# Tuning a minibinder against a Mammaliicoccus DUF4268 protein

The target, a DUF4268 domain-containing protein from Mammaliicoccus: MTSNQKKIYSVFARLFEEFKVSDQRCWLEIDRNKNGIAINFTHWHDSYESNNKWIAIYENHPESFERLKNHMVEVMRGKALIKKGL

The starting minibinder, 93 residues long: MPIEELKEELRKLGREKRDEIKDWWIRFEKKFEKNKKGEIKEALVATVYIRMKDGTDLKINEFIAFNEKEADEQPEYLPLALLALTEFEKKLQ

Backbone model:
Amino acid sequence: MTSNQKKIYSVFARLFEEFKVSDQRCWLEIDRNKNGIAINFTHWHDSYESNNKWIAIYENHPESFERLKNHMVEVMRGKALIKKGL
Amino acid sequence: MPIEELKEELRKLGREKRDEIKDWWIRFEKKFEKNKKGEIKEALVATVYIRMKDGTDLKINEFIAFNEKEADEQPEYLPLALLALTEFEKKLQ
Repeated sequence: MTSNQKKIYSVFARLFEEFKVSDQRCWLEIDRNKNGIAINFTHWHDSYESNNKWIAIYENHPESFERLKNHMVEVMRGKALIKKGL
Repeated sequence: MPIEELKEELRKLGREKRDEIKDWWIRFEKKFEKNKKGEIKEALVATVYIRMKDGTDLKINEFIAFNEKEADEQPEYLPLALLALTEFEKKLQ
């Protein structure tokens, strides 16, 4: 297991703990494709134009892990909506 | 479903259709489900998906927990699910 894989699994575990207790309508996903492991997060909310937004964390972009994790936690705690471009 | 049953189903899919598989993912969501008492309650649901090269998605399995205690009594959901999916990708037989 690569260092990035260990880190993204750790990020997912933290997100999953928040997901378990969140009152927000969301999907939390982990996927394996030709590019590796990714985490996908979808938030359902009437403030979004299409009633949802999603954001992803990719294994090959470790520089974004903490920032995106913190944003997703804020969304799951009801403190923010998804903002792309962070 | 217990993680060993999930592993065996993924291994079977890999033996039978390995060259047809493109991607896979696990979705965690909260949905209303009927419990053993027949009551409809919010549950944590995990679903394994396989995307085939022809563009179709297969829904393989769900496991359902009605509270955090049931989810925590399956304490290795993520590591075991990832292990099973990693073995599926690596072995495919």

The site combines a strand edge with a neighboring helical surface. The binder's first strand forms backbone hydrogen bonds with target Leu28, Ile30 and Arg32, while its second strand and second helix face the surface carrying target Tyr9, Phe12, Phe16, Phe19 and Lys20.

All structures and binding effects here are inferred by computation, and none is measured. Each design makes one substitution in the baseline, meaning the best design so far.

## The first strand, beside target Phe19 and Trp27

Due to the substitution of binder Lys30 to Leu, the predicted interaction is undermined. The lysine lies against target Phe19 and Lys20 and hydrogen-bonds to the backbone of target Phe19, Lys20 and Ser22. Leucine has no polar group to offer and only grazes target Phe19 and Ser22, so the missing hydrogen bonds are a likely cause. Binder Leu78 also shifts from target Ala13 to Phe16. Lys30 stays.

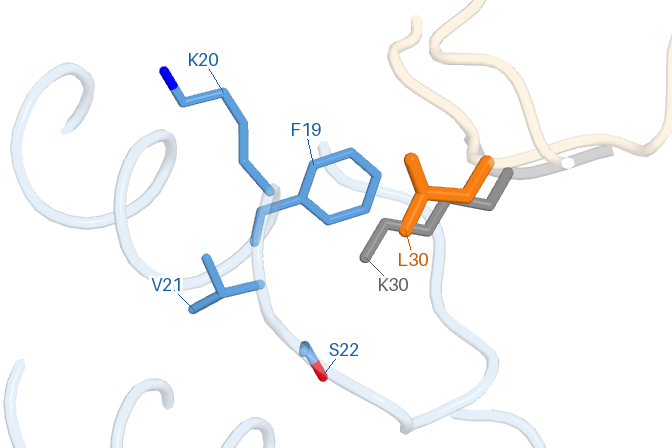
Binder Lys30 to Leu, with the old side chain in gray, the new one in orange, and target Phe19, Lys20, Val21 and Ser22 in blue. The close-ups each come from a single predicted structure, whose polar contacts are dashed; only those that persist from model to model count as bonds in the text.

The modelled interface after changing binder Glu29 to Met is plausibly as stable as before. Glutamate hydrogen-bonds to target Trp27, whereas methionine rests against it. Nonpolar contact seems to make up for the lost bond, and the baseline keeps Glu29.

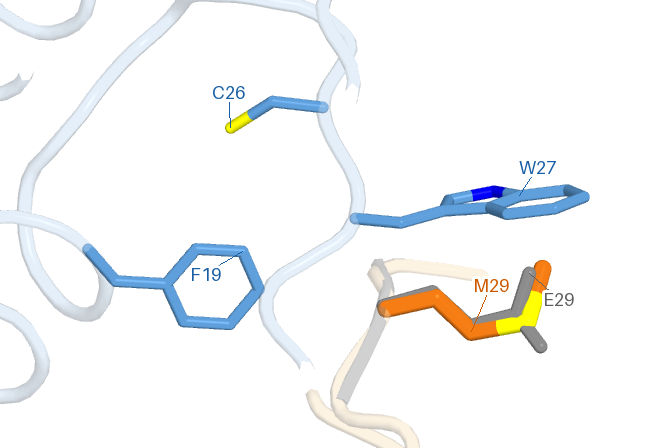
Binder Glu29 to Met, with target Phe19, Cys26 and Trp27.

For this binder, Phe28 to Val is predicted to help binding greatly. Phenylalanine contacts target Phe12, Phe16, Phe19 and Leu28. Valine packs against only Phe16 and Phe19 of these, but keeps the backbone hydrogen bond to target Leu28. Elsewhere, binder Trp24 gains contact with target Ile37, and binder Leu78 moves from target Ala13 to Phe16.

Valine is small and beta-branched, which suits a strand, and it may let the binder settle against an aromatic patch that is crowded with another ring present. The Val28 design becomes the baseline.

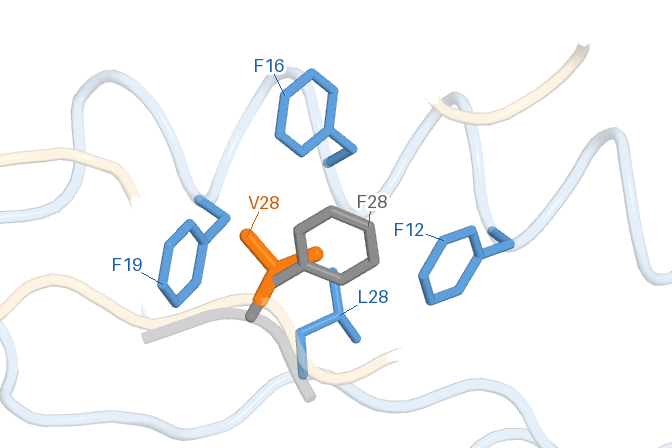
Binder Phe28 to Val, with target Phe12, Phe16, Phe19 and Leu28.

## The binder's C-terminal end, near target Arg32

The binder Glu89 to Phe variant shows improved predicted binding to the target. Glutamate, on the second helix, lies against target Arg32 and forms a salt bridge with it. Phenylalanine keeps the packing, and an aromatic ring is generally a good neighbor for arginine. Target Arg32 now also gains packing and a salt bridge from binder Asp23, plus a hydrogen bond from the backbone of binder Lys22. The benefit may come from this whole rearrangement around the arginine. Phe89 joins Val28 in the baseline.

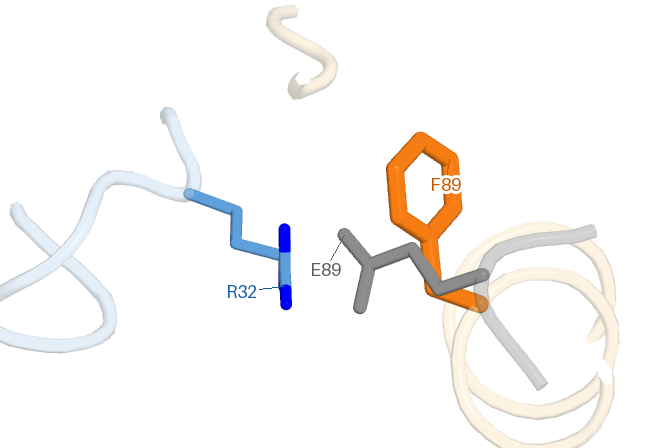
Binder Glu89 to Phe, with target Arg32.

With binder Gln93 changed to Asp, the computed interaction is essentially undisturbed. The terminal glutamine only brushes target Arg32, and aspartate makes no lasting contact with the target. Its negative charge apparently finds no partner, and Gln93 is kept.

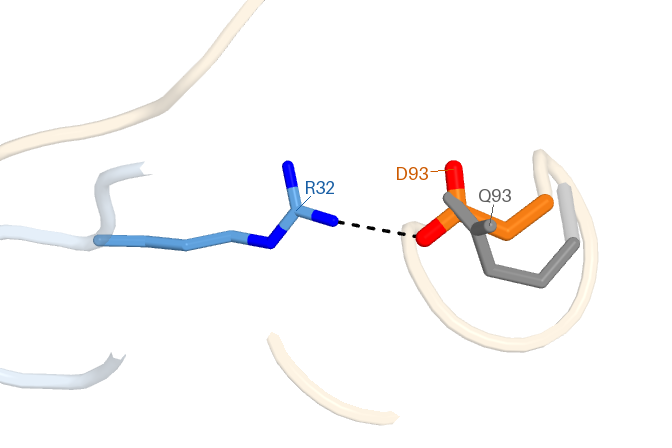
Binder Gln93 to Asp, with target Arg32.

## Along the paired strands and the helical face

After binder Arg27 to Phe, the modelled interface is plausibly about as stable as the baseline's. This first-strand arginine lies across target Trp27 and Glu29, forming a salt bridge with the latter. Phenylalanine covers the same residues without the charge, and binder Val28 picks up packing against target Leu28. The salt bridge looks dispensable, but with no clear gain Arg27 remains.

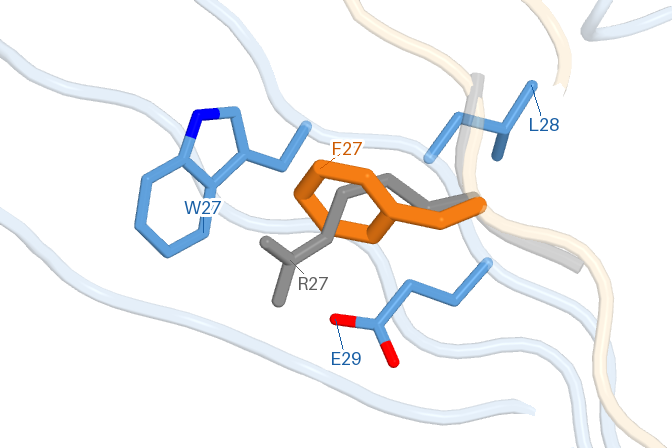
Binder Arg27 to Phe, with target Trp27, Leu28 and Glu29.

For this binder, Asp23 to Leu is expected to hinder binding severely. Aspartate, early in the first strand, sits against target Arg32 and pairs with its charge. Leucine cannot form that salt bridge and contacts target Asn33 instead. The backbone hydrogen bond from binder Lys22 to target Arg32 also disappears, suggesting that the aspartate organizes a small polar network. The baseline keeps Asp23.

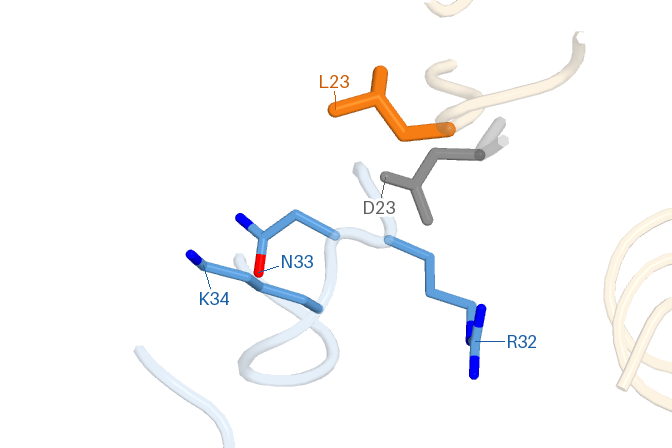
Binder Asp23 to Leu, with target Arg32, Asn33 and Lys34.

The binder Leu78 to Gln variant shows sharply reduced predicted binding. Leucine reaches from the second helix to target Phe12 and Phe16, while glutamine holds no steady contact with the target. A polar amide is probably a poor match for those rings.

The pose changes too. Binder Pro79 meets target Ala13, binder Leu82 meets target Phe12, and binder Glu68 comes close to the like charge of target Glu17. Binder Lys22 and Asp23 both lose their hold on target Arg32. Leu78 may therefore help position the whole binder, and it is retained.

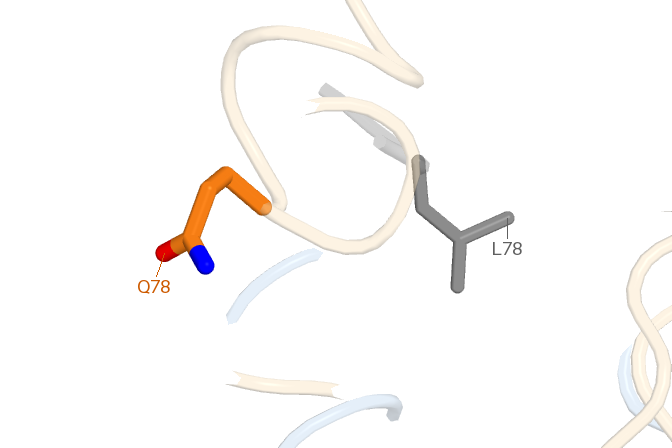
Binder Leu78 to Gln, with the old binder laid onto the new pose and no target residue near enough to draw.

Due to the substitution of binder Asp23 to Glu, the predicted interaction is badly undermined. Although the charge is conserved, glutamate lies against target Asn33 and gives up the packing and salt bridge with target Arg32. That arginine also loses its contacts with binder Lys22 and Phe89. Together with the leucine result, this suggests that the position needs aspartate's short reach as well as its charge. Asp23 stays.

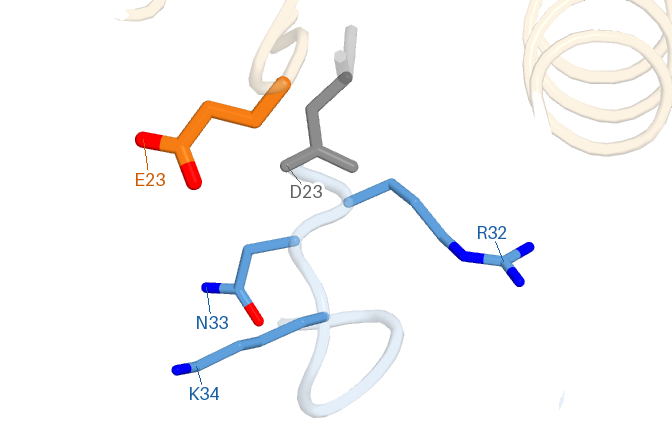
Binder Asp23 to Glu, with target Arg32, Asn33 and Lys34.

## The strand face over target Trp27, Glu29 and Asp31

The modelled interface after binder Arg27 to Ser is plausibly as stable as before. Serine still touches target Trp27 but loses both the packing and the salt bridge with target Glu29. Its neighbors may compensate, since binder Trp25 now reaches target Glu29 and binder Glu29 leans on target Trp27. The substitution is not carried forward.

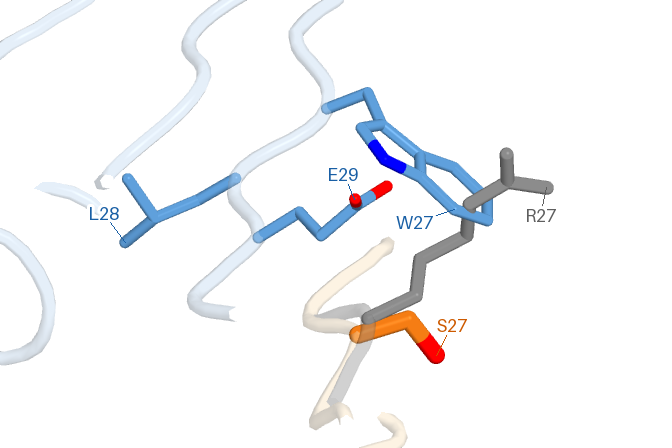
Binder Arg27 to Ser, with target Trp27, Leu28 and Glu29.

For this binder, Trp25 to Phe is computed to be roughly binding-neutral. Either ring rests against target Asp31, so the extra size and the NH group of the indole seem to add little. The baseline keeps Trp25.

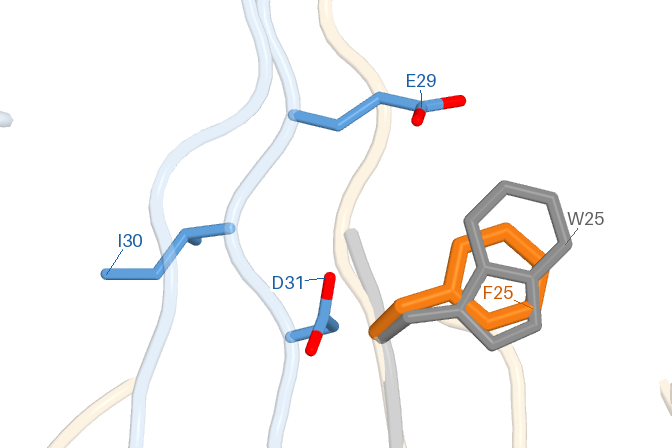
Binder Trp25 to Phe, with target Glu29, Ile30 and Asp31.

The binder Arg27 to Trp variant shows much weaker predicted binding. The new ring still covers target Trp27 and Glu29, the salt bridge goes, and binder Val28 gains packing with target Leu28. All of that also happens with phenylalanine at no clear cost, so the local contacts do not explain the drop.

The difference lies further along the strand, where binder Asp23 loses its packing and salt bridge with target Arg32, and binder Trp24 loses target Ile37. The bulkier indole may disturb how the strand sits. Arg27 is kept.

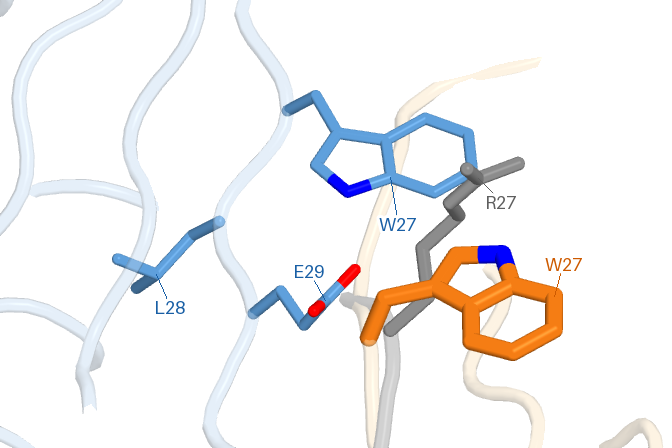
Binder Arg27 to Trp, with target Trp27, Leu28 and Glu29.

With binder Glu29 changed to Tyr, the predicted interaction is largely undisturbed. In the current baseline, the glutamate only skims target Phe19, Cys26 and Trp27, and tyrosine does the same. The ring finds no firm packing, and the baseline is unchanged.

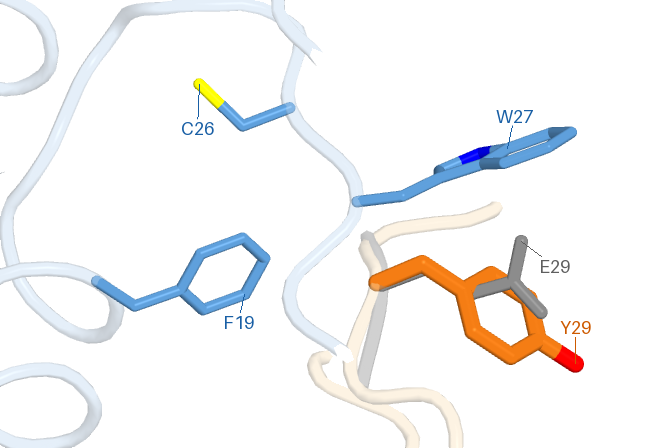
Binder Glu29 to Tyr, with target Phe19, Cys26 and Trp27.

## The second helix and the rim of the site

The modelled interface after binder Pro75 to Gly is plausibly more stable. Proline has no persistent target contact, and glycine comes only into marginal contact with target Phe16, so contacts say little about the gain. Proline constrains the backbone and lacks the amide hydrogen used in helical hydrogen bonding. Removing it may let the second helix sit more comfortably, although glycine is itself a weak helix former. Gly75 joins Val28 and Phe89 in the baseline.

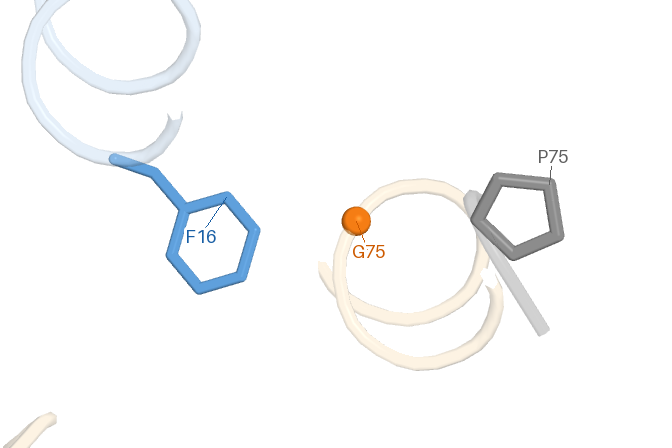
Binder Pro75 to Gly, with target Phe16.

For this binder, Leu83 to Ile is predicted to be about neutral for binding. Leucine, on the second helix, hardly reaches target Met1, while isoleucine packs against it. Chain ends are often mobile, which may be why the closer contact counts for little. Leu83 stays.

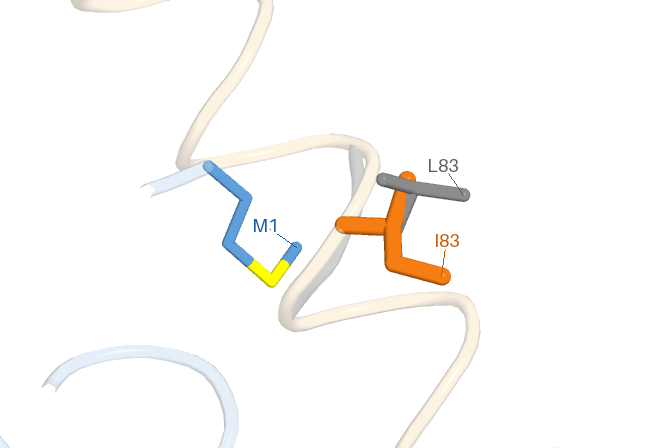
Binder Leu83 to Ile, with target Met1.

The binder Glu29 to Gln variant shows essentially unchanged predicted binding. In this baseline the glutamate hydrogen-bonds to target Trp27, whereas glutamine makes only glancing contact with target Phe19, Cys26 and Trp27. That bond comes and goes between baselines, and the methionine, tyrosine and glutamine results all suggest that little depends on this side chain. Binder Glu29 is kept.

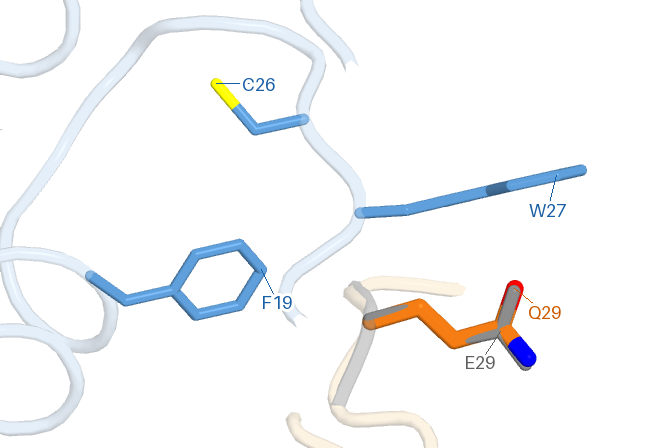
Binder Glu29 to Gln, with target Phe19, Cys26 and Trp27.

## The interface as a whole

The best design carries Phe28 to Val, Pro75 to Gly and Glu89 to Phe. It is predicted to bind far better than the starting design, and its interface is modelled with confidence.

Its sequence: MPIEELKEELRKLGREKRDEIKDWWIRVEKKFEKNKKGEIKEALVATVYIRMKDGTDLKINEFIAFNEKEADEQGEYLPLALLALTEFFKKLQ

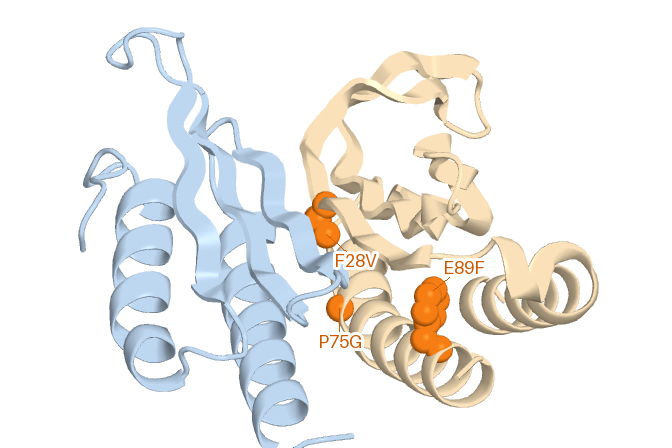
The whole final complex, with the target in pale blue, the binder in pale orange, and the side chains that differ from the start as orange spheres.

The predictions favor a binder strand whose residues 24, 26 and 28 pair with the backbone of target Arg32, Ile30 and Leu28. Toward one end, they favor a compact valine at binder position 28 against target Phe16 and Phe19, and a lysine at 30 to hydrogen-bond with the target backbone. At the other, they favor surrounding target Arg32 with a short, acidic aspartate at binder position 23 and an aromatic ring at 89.

On the binder's second helix, the preference is for hydrophobic leucine at 78, facing target Phe16, and glycine over proline at 75. Binder Leu44 and Leu82 add hydrophobic packing, binder Asp72 pairs with target Lys20, and binder Thr86 hydrogen-bonds to target Tyr9, though no substitution tests these roles.

Binder positions 25, 29, 83 and 93 tolerate the replacements tried, and 27 accepts phenylalanine or serine. The predictions argue against tryptophan at 27, phenylalanine at 28, leucine at 30, a polar glutamine at 78, and either leucine or the seemingly conservative glutamate at 23.